Student: The target is a DUF4440 domain-containing protein from an unclassified Gordonia.

Target sequence: MLTELARREPLFHQPLTRADFLRQTADDFSETGASGQVYDREFVWSVLAERFASGEPDETGPATDLQVRELAVDTYLVTYALTQGVRRTRRATVWQRRGADWVALYHQGTVVA

Starting minibinder: MRRLSEEEARRVRRLLREFLREARGYLNSGEISEEEYEEAVEILREIYREIMGSDEEASFDFIVREVEYEAD

Computed backbone of the complex, before any changes:
Amino acid sequence: MLTELARREPLFHQPLTRADFLRQTADDFSETGASGQVYDREFVWSVLAERFASGEPDETGPATDLQVRELAVDTYLVTYALTQGVRRTRRATVWQRRGADWVALYHQGTVVA
Amino acid sequence: MRRLSEEEARRVRRLLREFLREARGYLNSGEISEEEYEEAVEILREIYREIMGSDEEASFDFIVREVEYEAD
């Protein structure tokens, strides 16, 4: 449980195919960035596809202080700290187990003061 | 003037990303204000339009949002 979800964070920073992305996200998946901007599933994939095709390095550090809390049957909240260059944030991802798959429902970042 | 090749266009877009990443980094570190960041973006938009043509406004907008998402 914890190990399976820990492998999936930081969210989308390891390359994945479109098929894998669609399998790992809900139809209405969205992210709210540390800036307060909201990104829908379609936009997120378009950025990921460009990033993976480019092969450019990513300044995202590892997920640290990772915690998993069960919210309901098959529904989990994952929280962790993340550093991207000079910016430090806390992240939250809601995951749902659907059979053998893990599906992200929502992700949010918040700047650490 | 003459339209860029695909390879030249890709290079211009790569340079745009580099400049936008720098500007975003300054915003996130507090070295520049949101207003100063927006001014930098508008300068880059004008330059990009001159190099790529006015029919590339959508690609500029996407790259700006891409860089912002990456930093977000």

Tutor: Every structure and outcome here is a computed prediction, not a measurement.

Student: The first mutant has threonine in place of the binder's Glu66 and Asp72. Glu66 rests on target Val47. Asp72 hydrogen-bonds to target Ala34, Ser35, Tyr39 and Arg91 and forms a salt bridge with Arg87. Does it retain less affinity than the parent sequence?

Tutor: Yes, it is predicted to retain less, and its placement is uncertain. Threonine lacks the charge that pairs with target Arg87, though either mutation could be responsible.

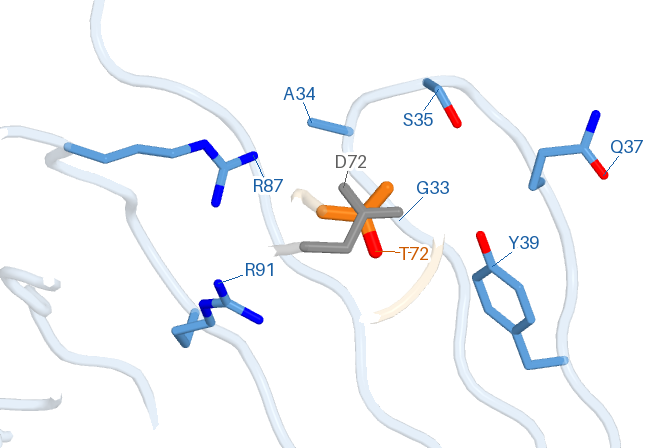
Threonine in place of Asp72 near target Ser35, Tyr39 and Arg87, with the old side chain gray, the new one orange and target residues blue. In every panel, a dashed line is a polar contact in that particular model; a bond that most other predictions lack is treated as absent in the text.

Student: Next is alanine in place of Glu68 and leucine in place of Tyr69. Glu68 hydrogen-bonds to target Gln37. Tyr69 hydrogen-bonds to target Glu31 and nestles against Tyr39, Phe43, Val44 and Val47. Is this likely to hurt the interaction?

Tutor: Yes, it likely hurts badly, leaving no reliable pose. Tyrosine offers both a broad ring for packing and a hydroxyl for target Glu31, which leucine probably cannot replace.

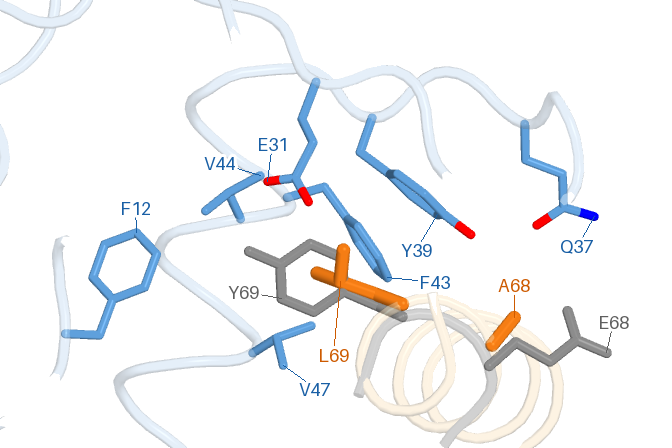
Leucine in place of Tyr69 and alanine in place of Glu68, with target Glu31, Gln37, Tyr39 and Phe43.

Student: Tell me what tyrosine in place of Arg65 and proline in place of Asp72 do to affinity. Arg65 lies against target Phe43, and Asp72 holds its polar network.

Tutor: They lower predicted affinity sharply, and the binder finds no dependable position. Proline has neither a carboxylate nor a backbone NH, so it plausibly dismantles that network.

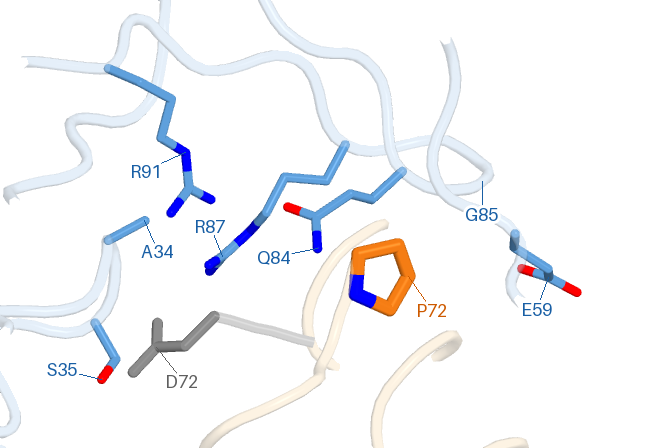
Proline in place of Asp72, overlaid on the parent's pose, with target Ala34, Ser35 and Arg87.

Student: Take leucine in place of both Arg14, which grazes target Glu56, and Asp72, which pairs with target Arg87. Does this mutant retain less affinity?

Tutor: Yes, far less is predicted, with no trustworthy pose. Leucine resembles aspartate in shape but cannot make its side-chain bonds, a likelier cause than losing Arg14's marginal contact.

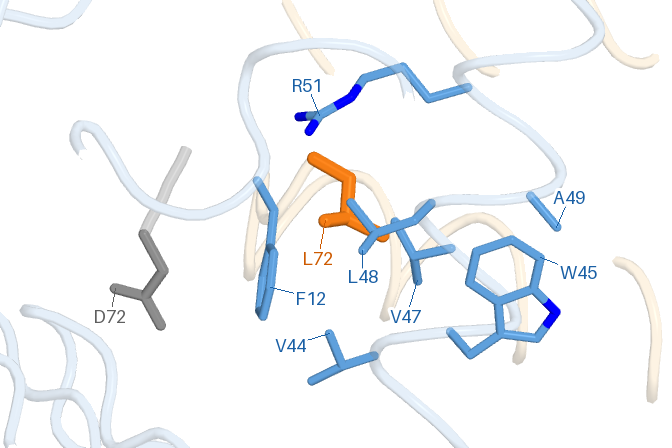
Leucine in place of Asp72, overlaid on the parent's pose, with target Phe12, Val44 and Val47.

Student: Is asparagine in place of both Arg17 and Arg24 likely to hurt? Arg17 forms a salt bridge with target Glu50, while Arg24 sits near the like charge of target Arg87.

Tutor: No, the interaction probably stays about the same. Neither asparagine keeps a steady contact. Losing an attraction may offset losing a repulsion, or both may matter little.

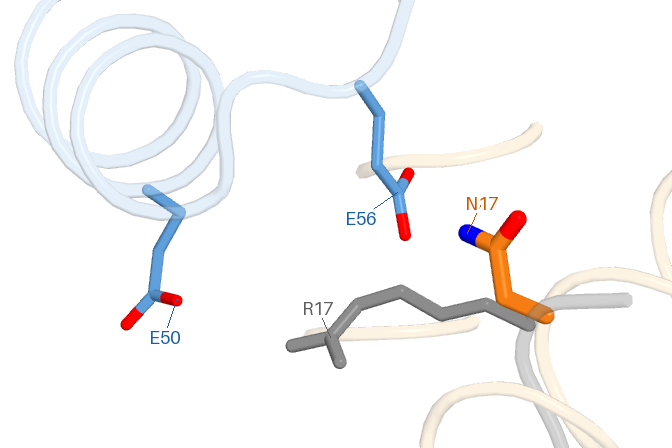
Asparagine in place of Arg17, with target Glu50 and Glu56.

Student: Tell me the effect of glutamine in place of Glu66 and glutamate in place of Tyr69. Both original residues touch target Val47, and Tyr69 also bonds to target Glu31.

Tutor: Predicted affinity falls steeply, and the pose is unresolved. Glutamate at 69 would bring negative charge to a hydrophobic patch beside an acidic residue, probably a poor match.

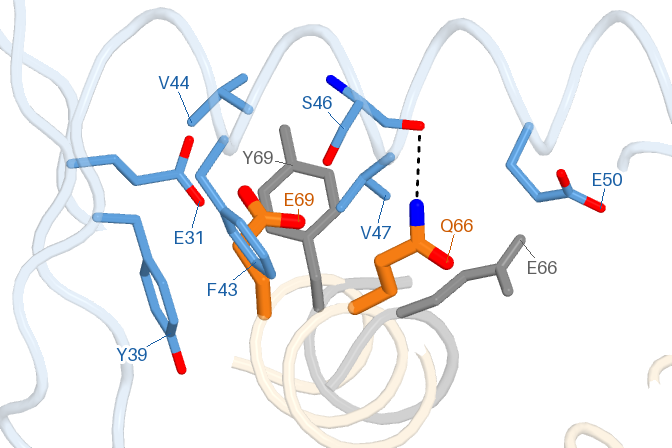
Glutamate in place of Tyr69 and glutamine in place of Glu66, with target Glu31, Phe43 and Val47.

Student: Now serine in place of both Ala71, which brushes target Gln84 and Arg87, and Asp72, with its polar network. Is less affinity retained?

Tutor: Yes, less is expected, and the docking is uncertain. Serine can hydrogen-bond but is short and neutral, so it probably cannot stand in for aspartate.

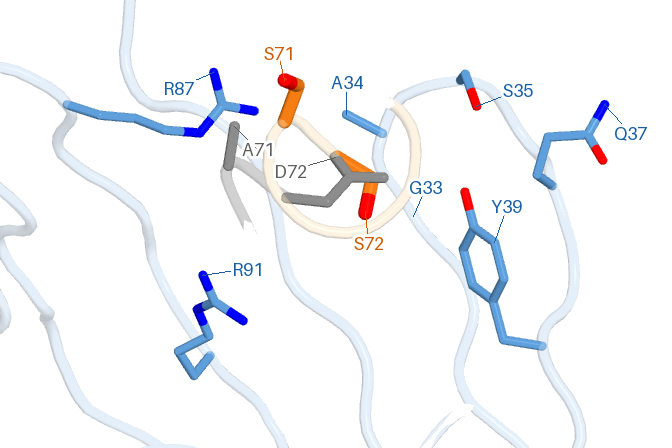
Serine in place of Asp72 and Ala71, with target Ser35, Tyr39 and Arg87.

Student: Is leucine in place of both Glu70 and Ala71 likely to hurt? Glu70's backbone hydrogen-bonds to target Gln84, and Ala71 makes only glancing contact.

Tutor: No, it should actually help, according to the prediction, and this becomes the parent sequence. Leu70 keeps the backbone bond and settles against target Val47 and Arg51. Leu71's backbone bonds to target Arg87, while Glu68 loses its bond to target Gln37. Added hydrophobic packing may explain the gain, though neither leucine is tested alone.

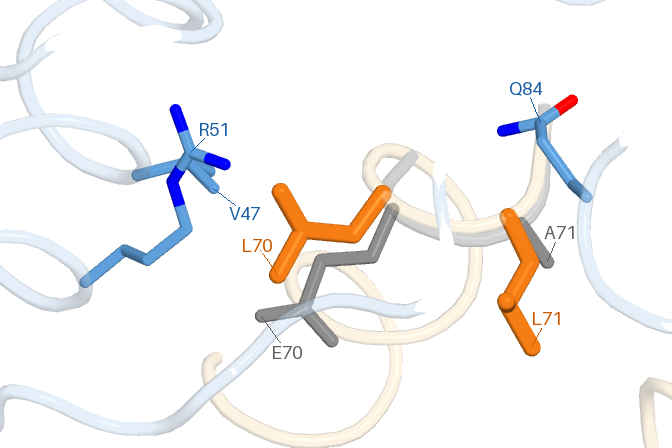
Leucine in place of Glu70 and Ala71, with target Val47, Arg51 and Gln84.

Student: Tell me what serine in place of Asn28 and glutamine in place of Glu68 do. Asn28 leans on target Arg87, and Glu68 now only skims target Gln37 and Tyr39.

Tutor: They lower predicted affinity. Gln68 gains packing with target Gln37 and a hydrogen bond to Tyr39, but Ser28 has no lasting contact. That loss may outweigh the gains.

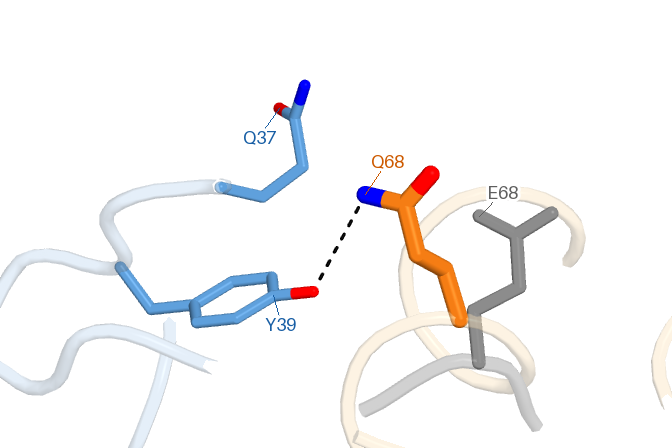
Glutamine in place of Glu68, with target Gln37 and Tyr39.

Student: Consider asparagine in place of Arg17, which pairs with target Glu50, and glutamate in place of Asn28, which touches target Arg87. Does this retain less affinity?

Tutor: Yes, much less in the model. Asn17 loses its salt bridge, but Glu28 gains one with target Arg87, so the contacts don't explain so large a drop.

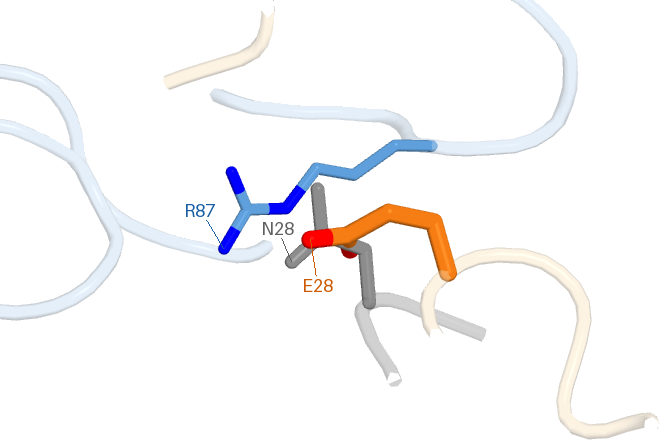
Glutamate in place of Asn28, with target Arg87.

Student: Are phenylalanine in place of Arg65 and aspartate in place of Leu71 likely to hurt? Arg65 contacts target Phe43, and Leu71's backbone bonds to target Arg87.

Tutor: Yes, they likely hurt severely, and no convincing pose emerges. Aspartate might destabilize the end of the binder's third helix, but the phenylalanine could equally be responsible.

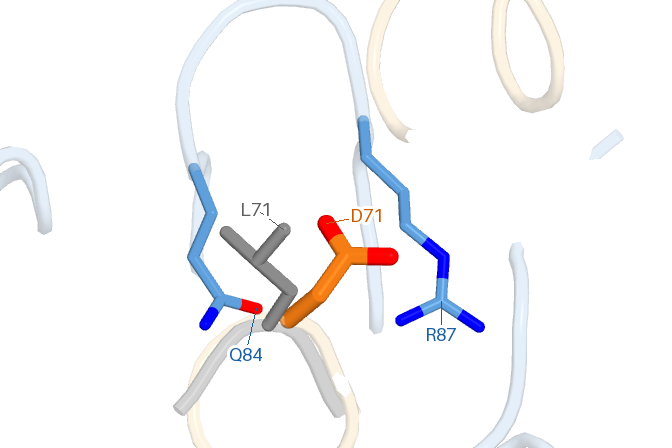
Aspartate in place of Leu71, with target Gln84 and Arg87.

Student: Tell me the effect of lysine in place of Arg24, now just grazing target Ser35 and Gln37, and histidine in place of Arg65, against target Phe43.

Tutor: Modelled affinity goes down. Lys24 makes no stable contact and His65 still meets target Phe43, so the contacts offer little explanation.

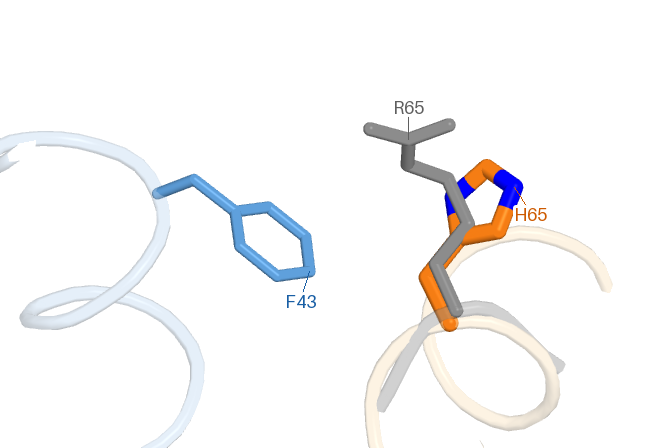
Histidine in place of Arg65, with target Phe43.

Student: With alanine in place of Leu71 and methionine in place of Asp72, both bonded to target Arg87, is less affinity retained?

Tutor: Yes, less is predicted. Both keep their backbone bonds to that arginine, and Met72 lies against target Glu31, Gly33 and Tyr39. But the salt bridge and the hydrogen bonds to target Ala34, Ser35 and Tyr39 vanish, suggesting that packing cannot replace them.

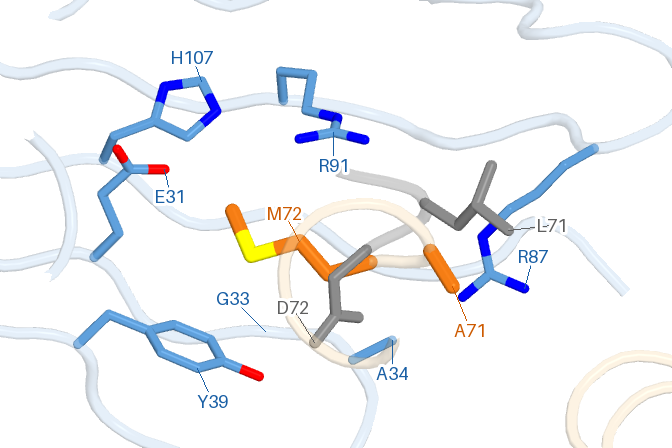
Methionine in place of Asp72 and alanine in place of Leu71, with target Gly33, Tyr39 and Arg87.

Student: Are glutamate in place of Arg65 and glycine in place of Tyr69 likely to hurt? Both original residues press against target Phe43.

Tutor: Yes, they likely hurt greatly, and the placement is unreliable. Glycine removes the whole tyrosine side chain and may also loosen the helix.

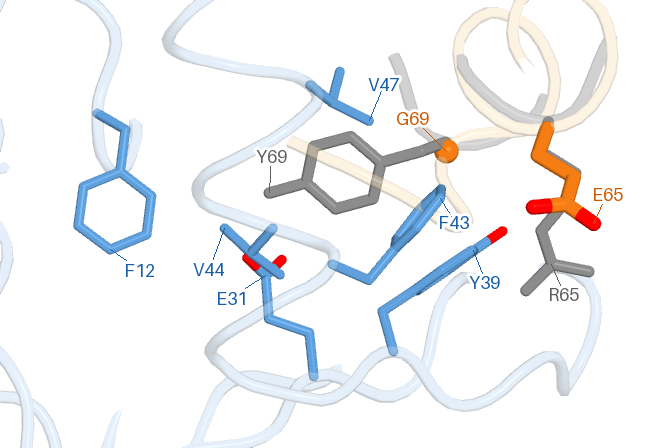
Glycine in place of Tyr69 and glutamate in place of Arg65, overlaid on the parent's pose, with target Glu31, Tyr39 and Phe43.

Student: Tell me what glutamate in place of the binder's Ile43 and arginine in place of Glu68 do. Ile43 has no steady target contact, and Glu68 only skims target Gln37 and Tyr39.

Tutor: They raise predicted affinity, making this the parent sequence. Arg68 packs against target Gln37, and Arg65 gains contacts with target Val38 and Tyr39, though Asp72 loses its backbone-to-backbone bond with target Ala34. Arginine's reach may help, but binder Glu43, still off the interface, could contribute indirectly.

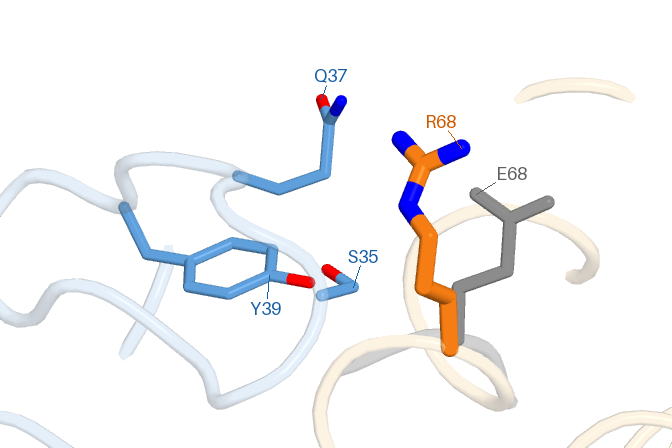
Arginine in place of Glu68, with target Ser35, Gln37 and Tyr39.

Student: Take leucine in place of Phe62, which covers target Phe43, Ser46 and Val47, and arginine in place of Tyr69, on the same patch. Does this retain less affinity?

Tutor: Yes, far less is expected, with no credible pose. Arginine could in principle pair with target Glu31, but losing two aromatic rings probably costs too much packing.

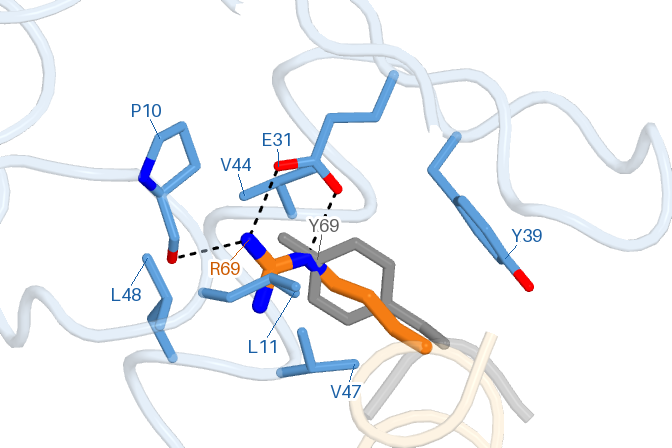
Arginine in place of Tyr69, with target Glu31, Tyr39 and Val47.

Student: Are leucine in place of the binder's Glu31 and methionine in place of Glu66 likely to hurt? That Glu31 has no steady target contact, and Glu66 rests on target Val47.

Tutor: No, they are predicted to help, and both are kept. Met66 spans target Val47, Glu50 and Arg51, and Arg17 gains a salt bridge with target Glu56, while Arg65 loses its recently gained contacts. Methionine plausibly improves packing and removes a negative charge near target Glu50. Leu31 stays off the interface, but an indirect role is possible.

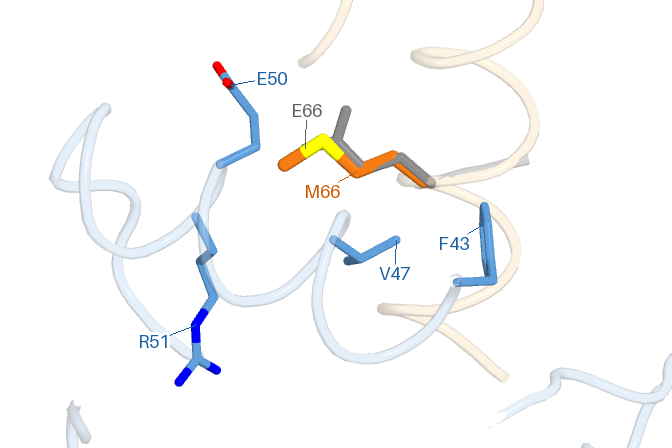
Methionine in place of Glu66, with target Val47, Glu50 and Arg51.

Student: Which design is best overall?

Tutor: That last mutant, with a confident interface and a far better prediction than the start. It carries Leu31, Glu43, Met66, Arg68, Leu70 and Leu71.

Final sequence: MRRLSEEEARRVRRLLREFLREARGYLNSGLISEEEYEEAVEELREIYREIMGSDEEASFDFIVRMVRYLLD

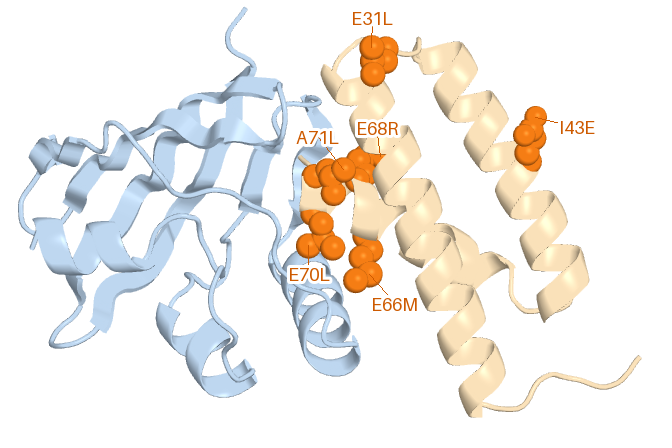
The final complex, with the target pale blue, the binder pale orange and side chains that differ from the start as orange spheres.

Student: What does this target want from a binder?

Tutor: The predictions favor an interface carried by the third helix and the residue just beyond it. Keep tyrosine at 69, packed on the target's hydrophobic patch and bonded to target Glu31, and aspartate at 72, engaging target Ser35, Tyr39 and Arg87. Surround target Val47 with nonpolar side chains such as Phe62, Met66 and Leu70. The favored design also has Leu71, Arg65 against target Phe43, Arg68 beside target Gln37, and Arg17 and Arg21 facing target Glu50 and Glu56.

Avoid replacing Asn28, Arg65, Tyr69 or Asp72, since every mutant that does so fares worse, and don't assume a new salt bridge means improvement. Because the mutations all come in pairs, each individual preference remains an inference.